The target is a glyoxalase/fosfomycin resistance/dioxygenase domain-containing protein from Actinomycetes.

Target sequence: MTHNLATYLALPGNTKEAMTHWQEVFGGELQLLTYAQTGFDMPAISQDAIAHSTLTTPGGTIAAGDAIPEEHSNPIRDTVYSLLYTTDTPDEARDLIAKLVAGGGDEGMPFAQAPWGGYYGQVFDRFGVMWAFSCE

Starting nanobody, numbered sequentially: QVQLQESGGGLVQAGGSLRLSCAASGTSSSLYLSGWYRQAPGKQREWVAGINPFGTTAYADFVKGRFTISRDNAKNTVFLQMNSLKPEDTAVYYCNRFDFETLKFDDPWGKGTQVTVSS

In silico complex, binder last:
């Protein structure tokens, strides 16, 4: 048996837009699979909704799919969760942050040298997801 | 090599309850869509309920409020709790699952389990 731990986001109907934006920002290989493409007949769910998607970035893999209708959506913004992306240099992180902000995001904690000596910052993208960036 | 086993069917009186199980073997993946379908004699197979990897569920209108789909990833099993059963629910019930890691159905169609509801 192989154990696995991954980030998996249940998004409120905007998975395609979010994953495409994240591919533009972080790069990497994007796979999108709609409910129609699974061949799994679930008429109560939009056949154009994303059943499964993965983006494999240099920093790791994120997965997401569209949650079934709005009554089950979890909050995205104002949670304890963030996605931490560690870069080799502060300039790499600044560039990624700038892309998320240019894409409609807003700065949370400004990216700056932290008391422990490394760099840290937070930004919310236009989908409400909090990204944390660190660099040593 | 993945095999699905349906169980829990039987004969019950109208208004009764049954719990169907769909146990998978030959896989440890929890990243799958699963659902229950049914086929009555002379009818096409129809979707009953579905569940995704996040635990989000969906139901056909004709079973809403009476049936509940759930999953137990530790046992690699999907359940269908069927309450307030009606004679119209009489059918062979099949489970299926689509694995996101392999991009395949795990077992094209199981043997099914017969549910018979007497009036």

All structures and outcomes described here are computed predictions, plausible but untested by experiment.

The first trial is T56D+T102E. In the binder, Thr56 of CDR2 rests against target Ile68, while Thr102 of CDR3 has no stable contact. The modelled interface improves, and this variant becomes the working design. Asp56 contacts target Ala67 and Ile68 and hydrogen-bonds to His72 and the Ile68 backbone. Glu102 finds no steady partner, so these bonds are the likelier cause, although neither replacement is tested alone.

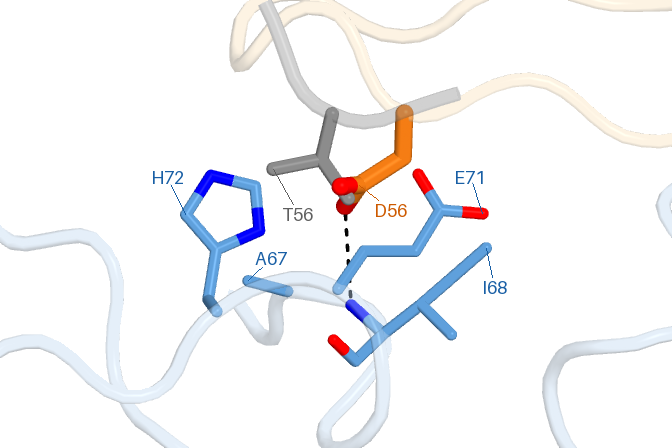
T56D with target Ala67, Ile68, Glu71 and His72 (old side chain gray, new orange, target residues blue). Here and below, any dashes link polar atoms that lie close in one sampled model; a bond that most other predictions lack is treated as absent in the text.

F100L replaces a CDR3 ring lying against target Leu33, Ala51 and His52. The result is superior by the score and is carried forward. Leu100 retains only His52, while binder Phe105 gains contact with target Gly39 and Phe40. A smaller hydrophobic side chain may let CDR3 settle more comfortably against the target's strands, despite some lost contacts.

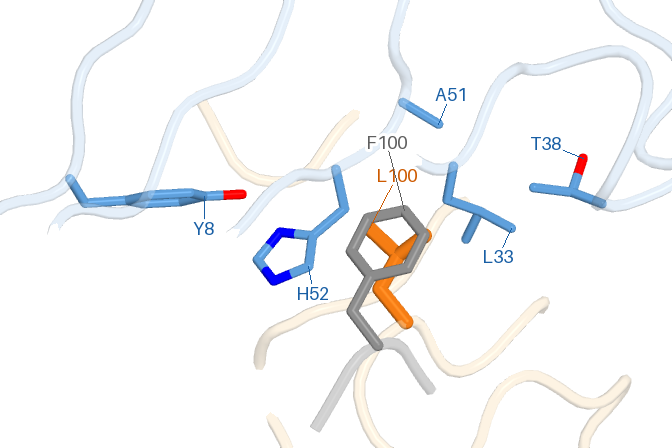
F100L with target Leu33, Ala51 and His52.

N52G removes a CDR2 side chain that grazes target Tyr35, Asp66, Ala67 and Ile68. The modelled interface deteriorates sharply, and the binder cannot be placed reliably. Asn52 may support the shape of its loop, which a flexible glycine would loosen.

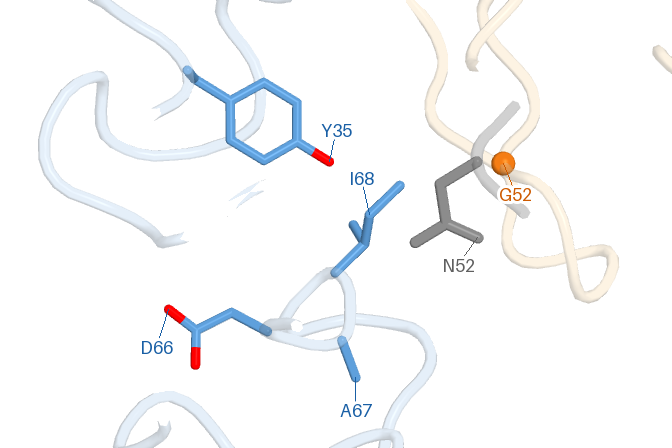
N52G overlaid on the earlier pose, with target Tyr35, Asp66, Ala67 and Ile68.

In G35K+D56I, CDR1 Gly35 starts out just touching target Phe40. Binder Asp56 bonds to the target Ile68 backbone and lies against Ala67 and the like-charged Glu71. The pair is far inferior by the score. The binder adopts a different pose, with Lys35 brushing target Leu33 and Ile56 meeting target Gly39. Either added bulk at position 35 or lost hydrogen bonding at 56 could be responsible.

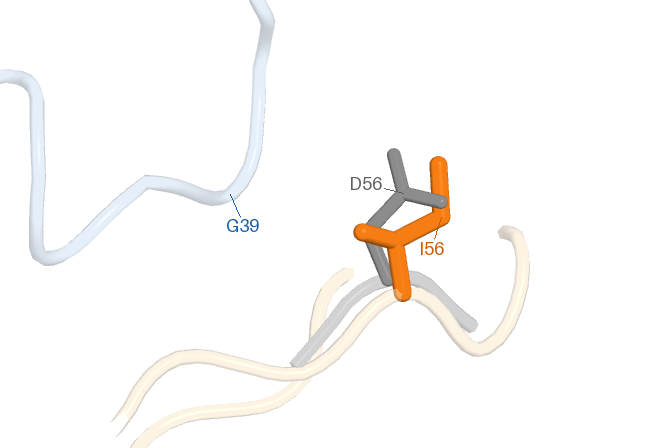
D56I with target Gly39, the old binder overlaid on the new pose.

G35D changes only that glycine beside target Phe40. The modelled interface deteriorates greatly. The pose again differs, leaving Asp35 in faint contact with target Leu33 and Gln37. Since both charges accompany a changed pose, the site may lack room for a side chain or be unable to bury a charge.

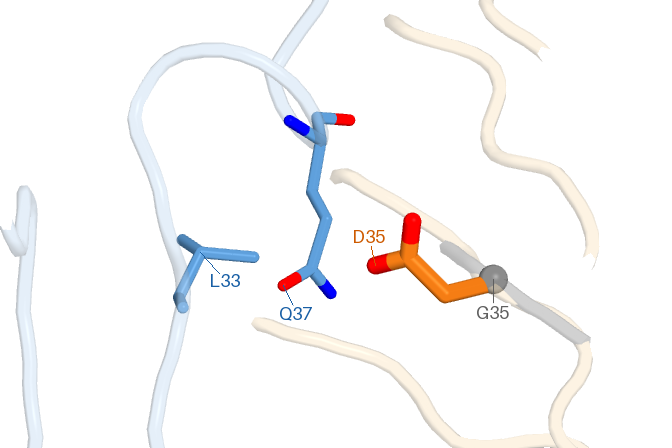
G35D with target Leu33 and Gln37, the old binder overlaid on the new pose.

S34A removes the hydroxyl from a CDR1 serine that lightly touches target Phe40 and Met42. By the score, it is inferior to the working design. Ala34 still grazes Phe40, but binder Asn96 loses its contact there, and binder Ala58 loses target Ile68. The hydroxyl may help to position neighbouring binder residues.

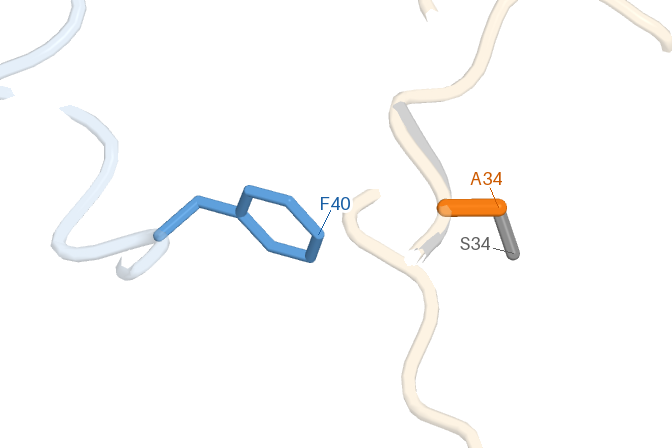
S34A with target Phe40.

I51P+F105W alters CDR2 Ile51, which skims target Met42, and CDR3 Phe105, which lies against target Gly39 and Phe40. This variant is greatly inferior by the score, and no dependable pose emerges. Proline could distort the backbone entering CDR2, or tryptophan could crowd the target loop; the trial does not distinguish them.

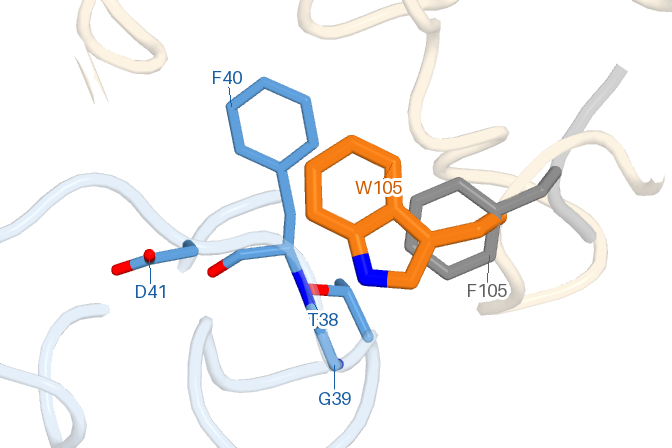
F105W overlaid on the earlier pose, with target Thr38, Gly39, Phe40 and Asp41.

S34K puts a long, positive side chain in place of the serine bordering target Phe40 and Met42. The modelled interface deteriorates. Lys34 only brushes Phe40, and despite gains elsewhere, binder framework residue Tyr37 loses its hydrogen bond to the target Asp41 backbone. Lysine seems to disturb its neighbours while adding little itself.

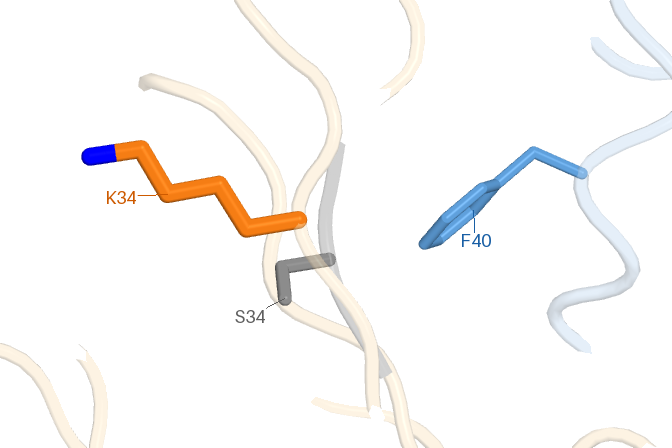
S34K with target Phe40.

D56N+E101D neutralizes binder Asp56, beside target Ala67, Ile68 and Glu71, and shortens CDR3 Glu101, which has no stable contact. The score marks this pair as far inferior. Asn56 keeps the Ile68 backbone bond, Asp101 remains unengaged, and binder Ala58 loses Ile68. These small contact changes do not explain so large a decline.

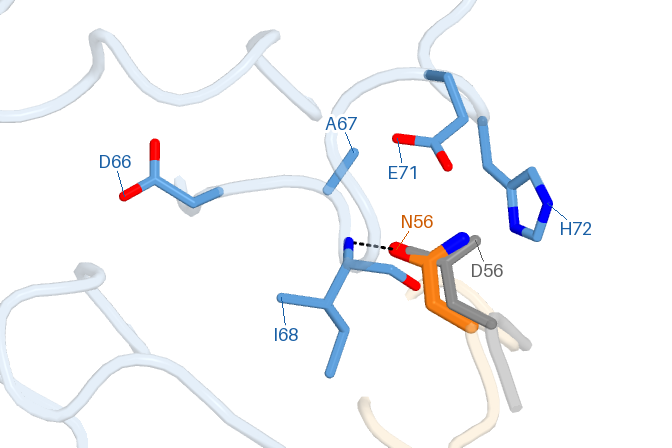
D56N with target Ala67, Ile68, Glu71 and His72.

S34A+L103K combines the alanine replacement near target Phe40 with a change to CDR3 Leu103, which grazes target Leu33. The score is essentially unchanged, and the working design stays. Lys103 lightly touches target Gln31 and Leu33, and binder Trp47 gains a hydrogen bond to the target Asp41 backbone. Because S34A alone is inferior, L103K appears to compensate for it.

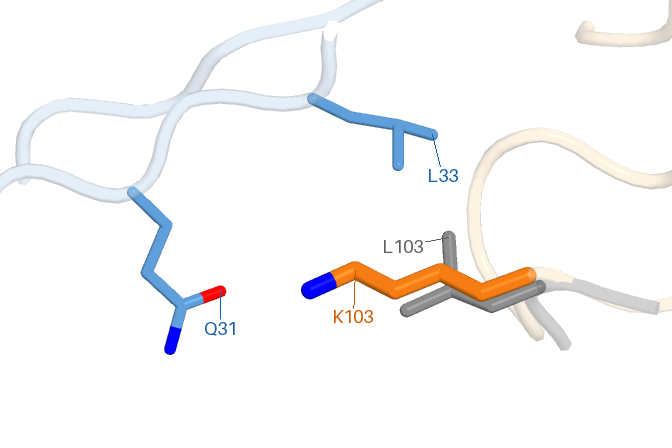
L103K with target Gln31 and Leu33.

L31I+L103E changes CDR1 Leu31, which rests on target Tyr8, and the same Leu103 near target Leu33. The modelled interface improves, and both replacements join the working design. Ile31 reaches target His52 as well as Tyr8, and Glu103 lies against target Leu33. Binder Tyr37 now bonds to the target Asp41 side chain, and binder Trp47 to its backbone. Closer packing and these rearranged bonds may both contribute, but neither replacement can be credited separately.

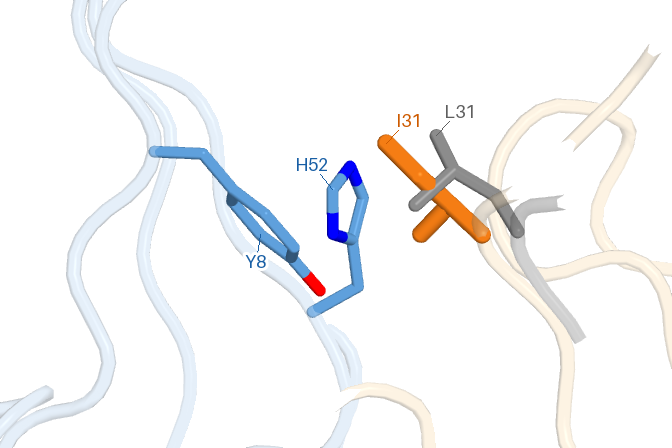
L31I with target Tyr8 and His52.

S34Y+P53T replaces the serine near target Phe40 together with CDR2 Pro53, which sits against target Tyr8. The variant is inferior by the score. Tyr34 only grazes Phe40 despite its size, Thr53 has no stable contact, and binder Tyr37 loses its bond to target Asp41. Losing proline's packing and rigidity is one plausible cause.

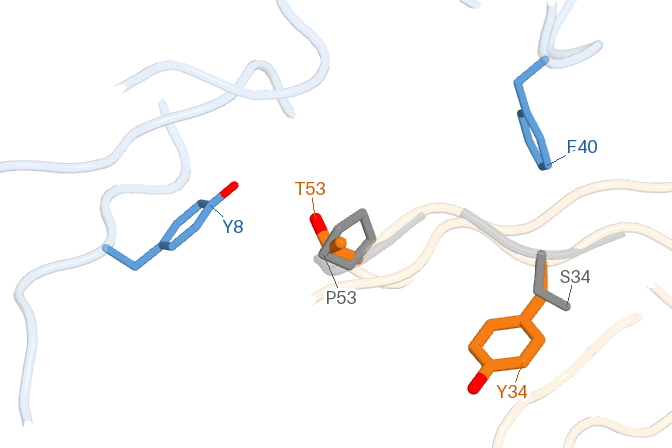
S34Y+P53T with target Tyr8 and Phe40.

S34N+L100T pairs another change beside target Phe40 with a polar replacement for binder Leu100, which contacts target Ala51 and His52. Here the modelled interface deteriorates. Thr100 hydrogen-bonds to target His52 and Thr54, but the pose shifts and both framework bonds to target Asp41 disappear. The new bonds apparently fail to offset those lost.

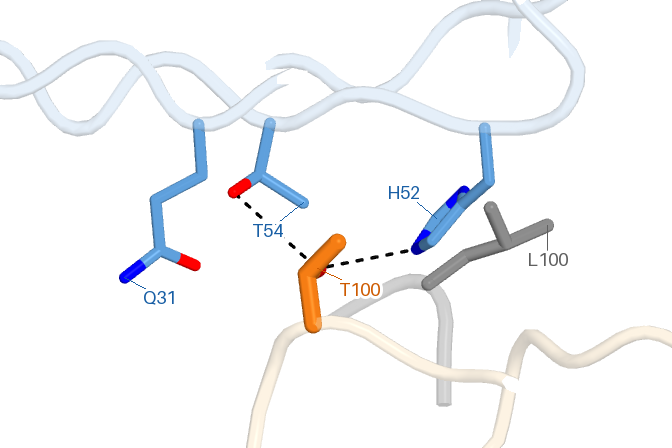
L100T with target Gln31, His52 and Thr54, the old binder overlaid on the new pose.

F98Y adds a hydroxyl to a CDR3 ring resting on target Thr38. The modelled interface holds about level, and the replacement is not adopted. Tyr98 makes the same contact, suggesting that the ring does the work.

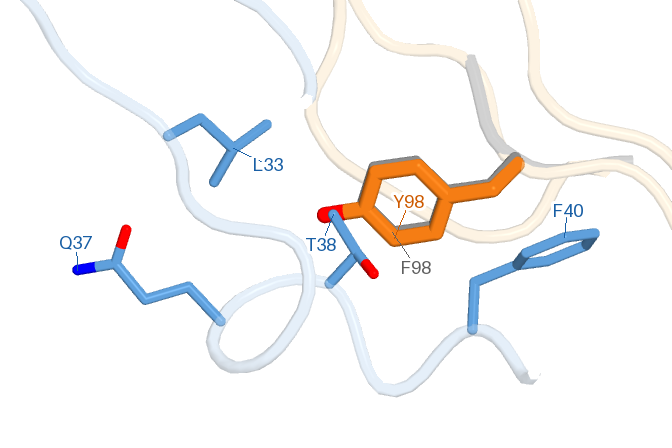
F98Y with target Leu33, Gln37, Thr38 and Phe40.

I31V+F98Y repeats that replacement beside target Thr38 and shortens binder Ile31, which spans target Tyr8 and His52. The score scarcely moves, so the working design stands. Val31 keeps Tyr8 but loses His52, while Tyr98 adds target Phe40. These changes may cancel, or both may be minor.

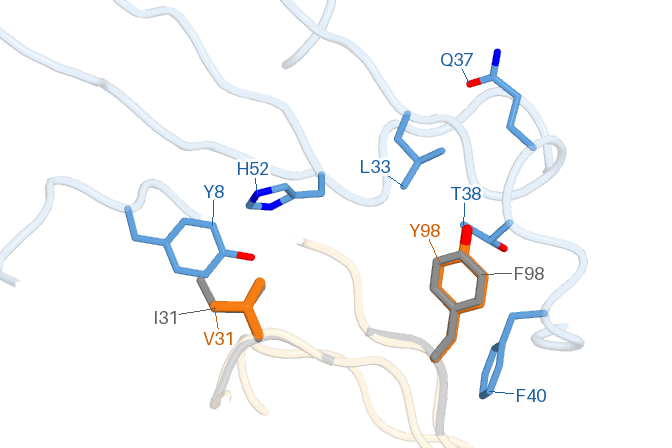
I31V+F98Y with target Tyr8, Thr38, Phe40 and His52.

S34D+P53N revisits the serine next to target Phe40 and the proline on target Tyr8. The modelled interface deteriorates severely. Asp34 merely brushes Phe40, Asn53 has no steady partner, and both framework bonds to target Asp41 are lost. A charge beside the hydrophobic Phe40 may compound the loss of proline.

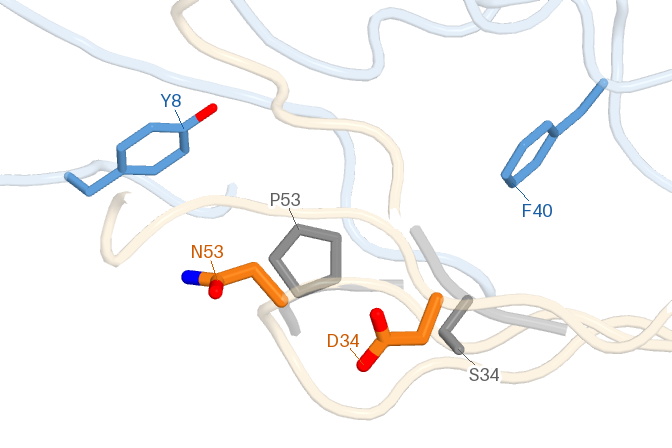
S34D+P53N with target Tyr8 and Phe40.

The best design overall carries L31I+T56D+F100L+T102E+L103E. It is far superior to the start by the score, and its interface is predicted with moderate confidence.

Final sequence: QVQLQESGGGLVQAGGSLRLSCAASGTSSSIYLSGWYRQAPGKQREWVAGINPFGDTAYADFVKGRFTISRDNAKNTVFLQMNSLKPEDTAVYYCNRFDLEEEKFDDPWGKGTQVTVSS

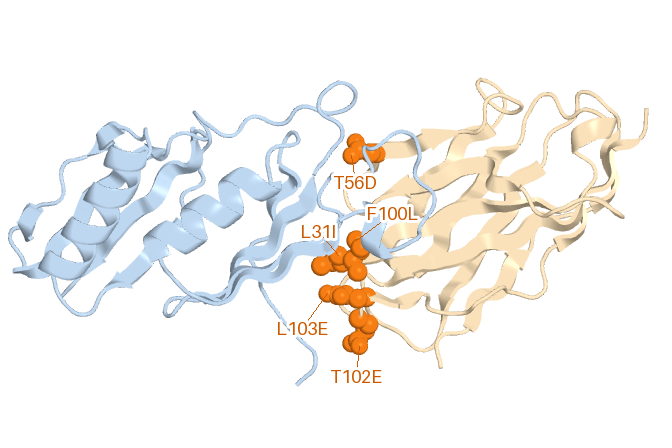
The final complex, with the target pale blue, the binder pale orange and side chains that differ from the start as orange spheres.

Against this target, the predictions favor a binder that covers the strands with hydrophobic side chains and hydrogen-bonds to the loops. On the strands, they favor isoleucine or valine at binder position 31, with Pro53 and Phe54, around target Tyr8, and leucine over phenylalanine at binder position 100, beside target His52. Binder Leu33, Phe105 and either phenylalanine or tyrosine at 98 cover the region of target Thr38 and Phe40.

At the loops, the favored design bonds binder Asp56 to the target Ile68 backbone, and binder Tyr37 and Trp47 to target Asp41. Binder Glu103 adds contact with target Leu33, though its support, like that for Asp56, comes only from paired replacements.

The predictions also favor keeping binder Ser34, Gly35 and Asn52, however slight their contacts. They disfavor charge at 34 or 35, glycine at 52 and, on paired evidence, replacing Pro53 or combining proline at 51 with tryptophan at 105.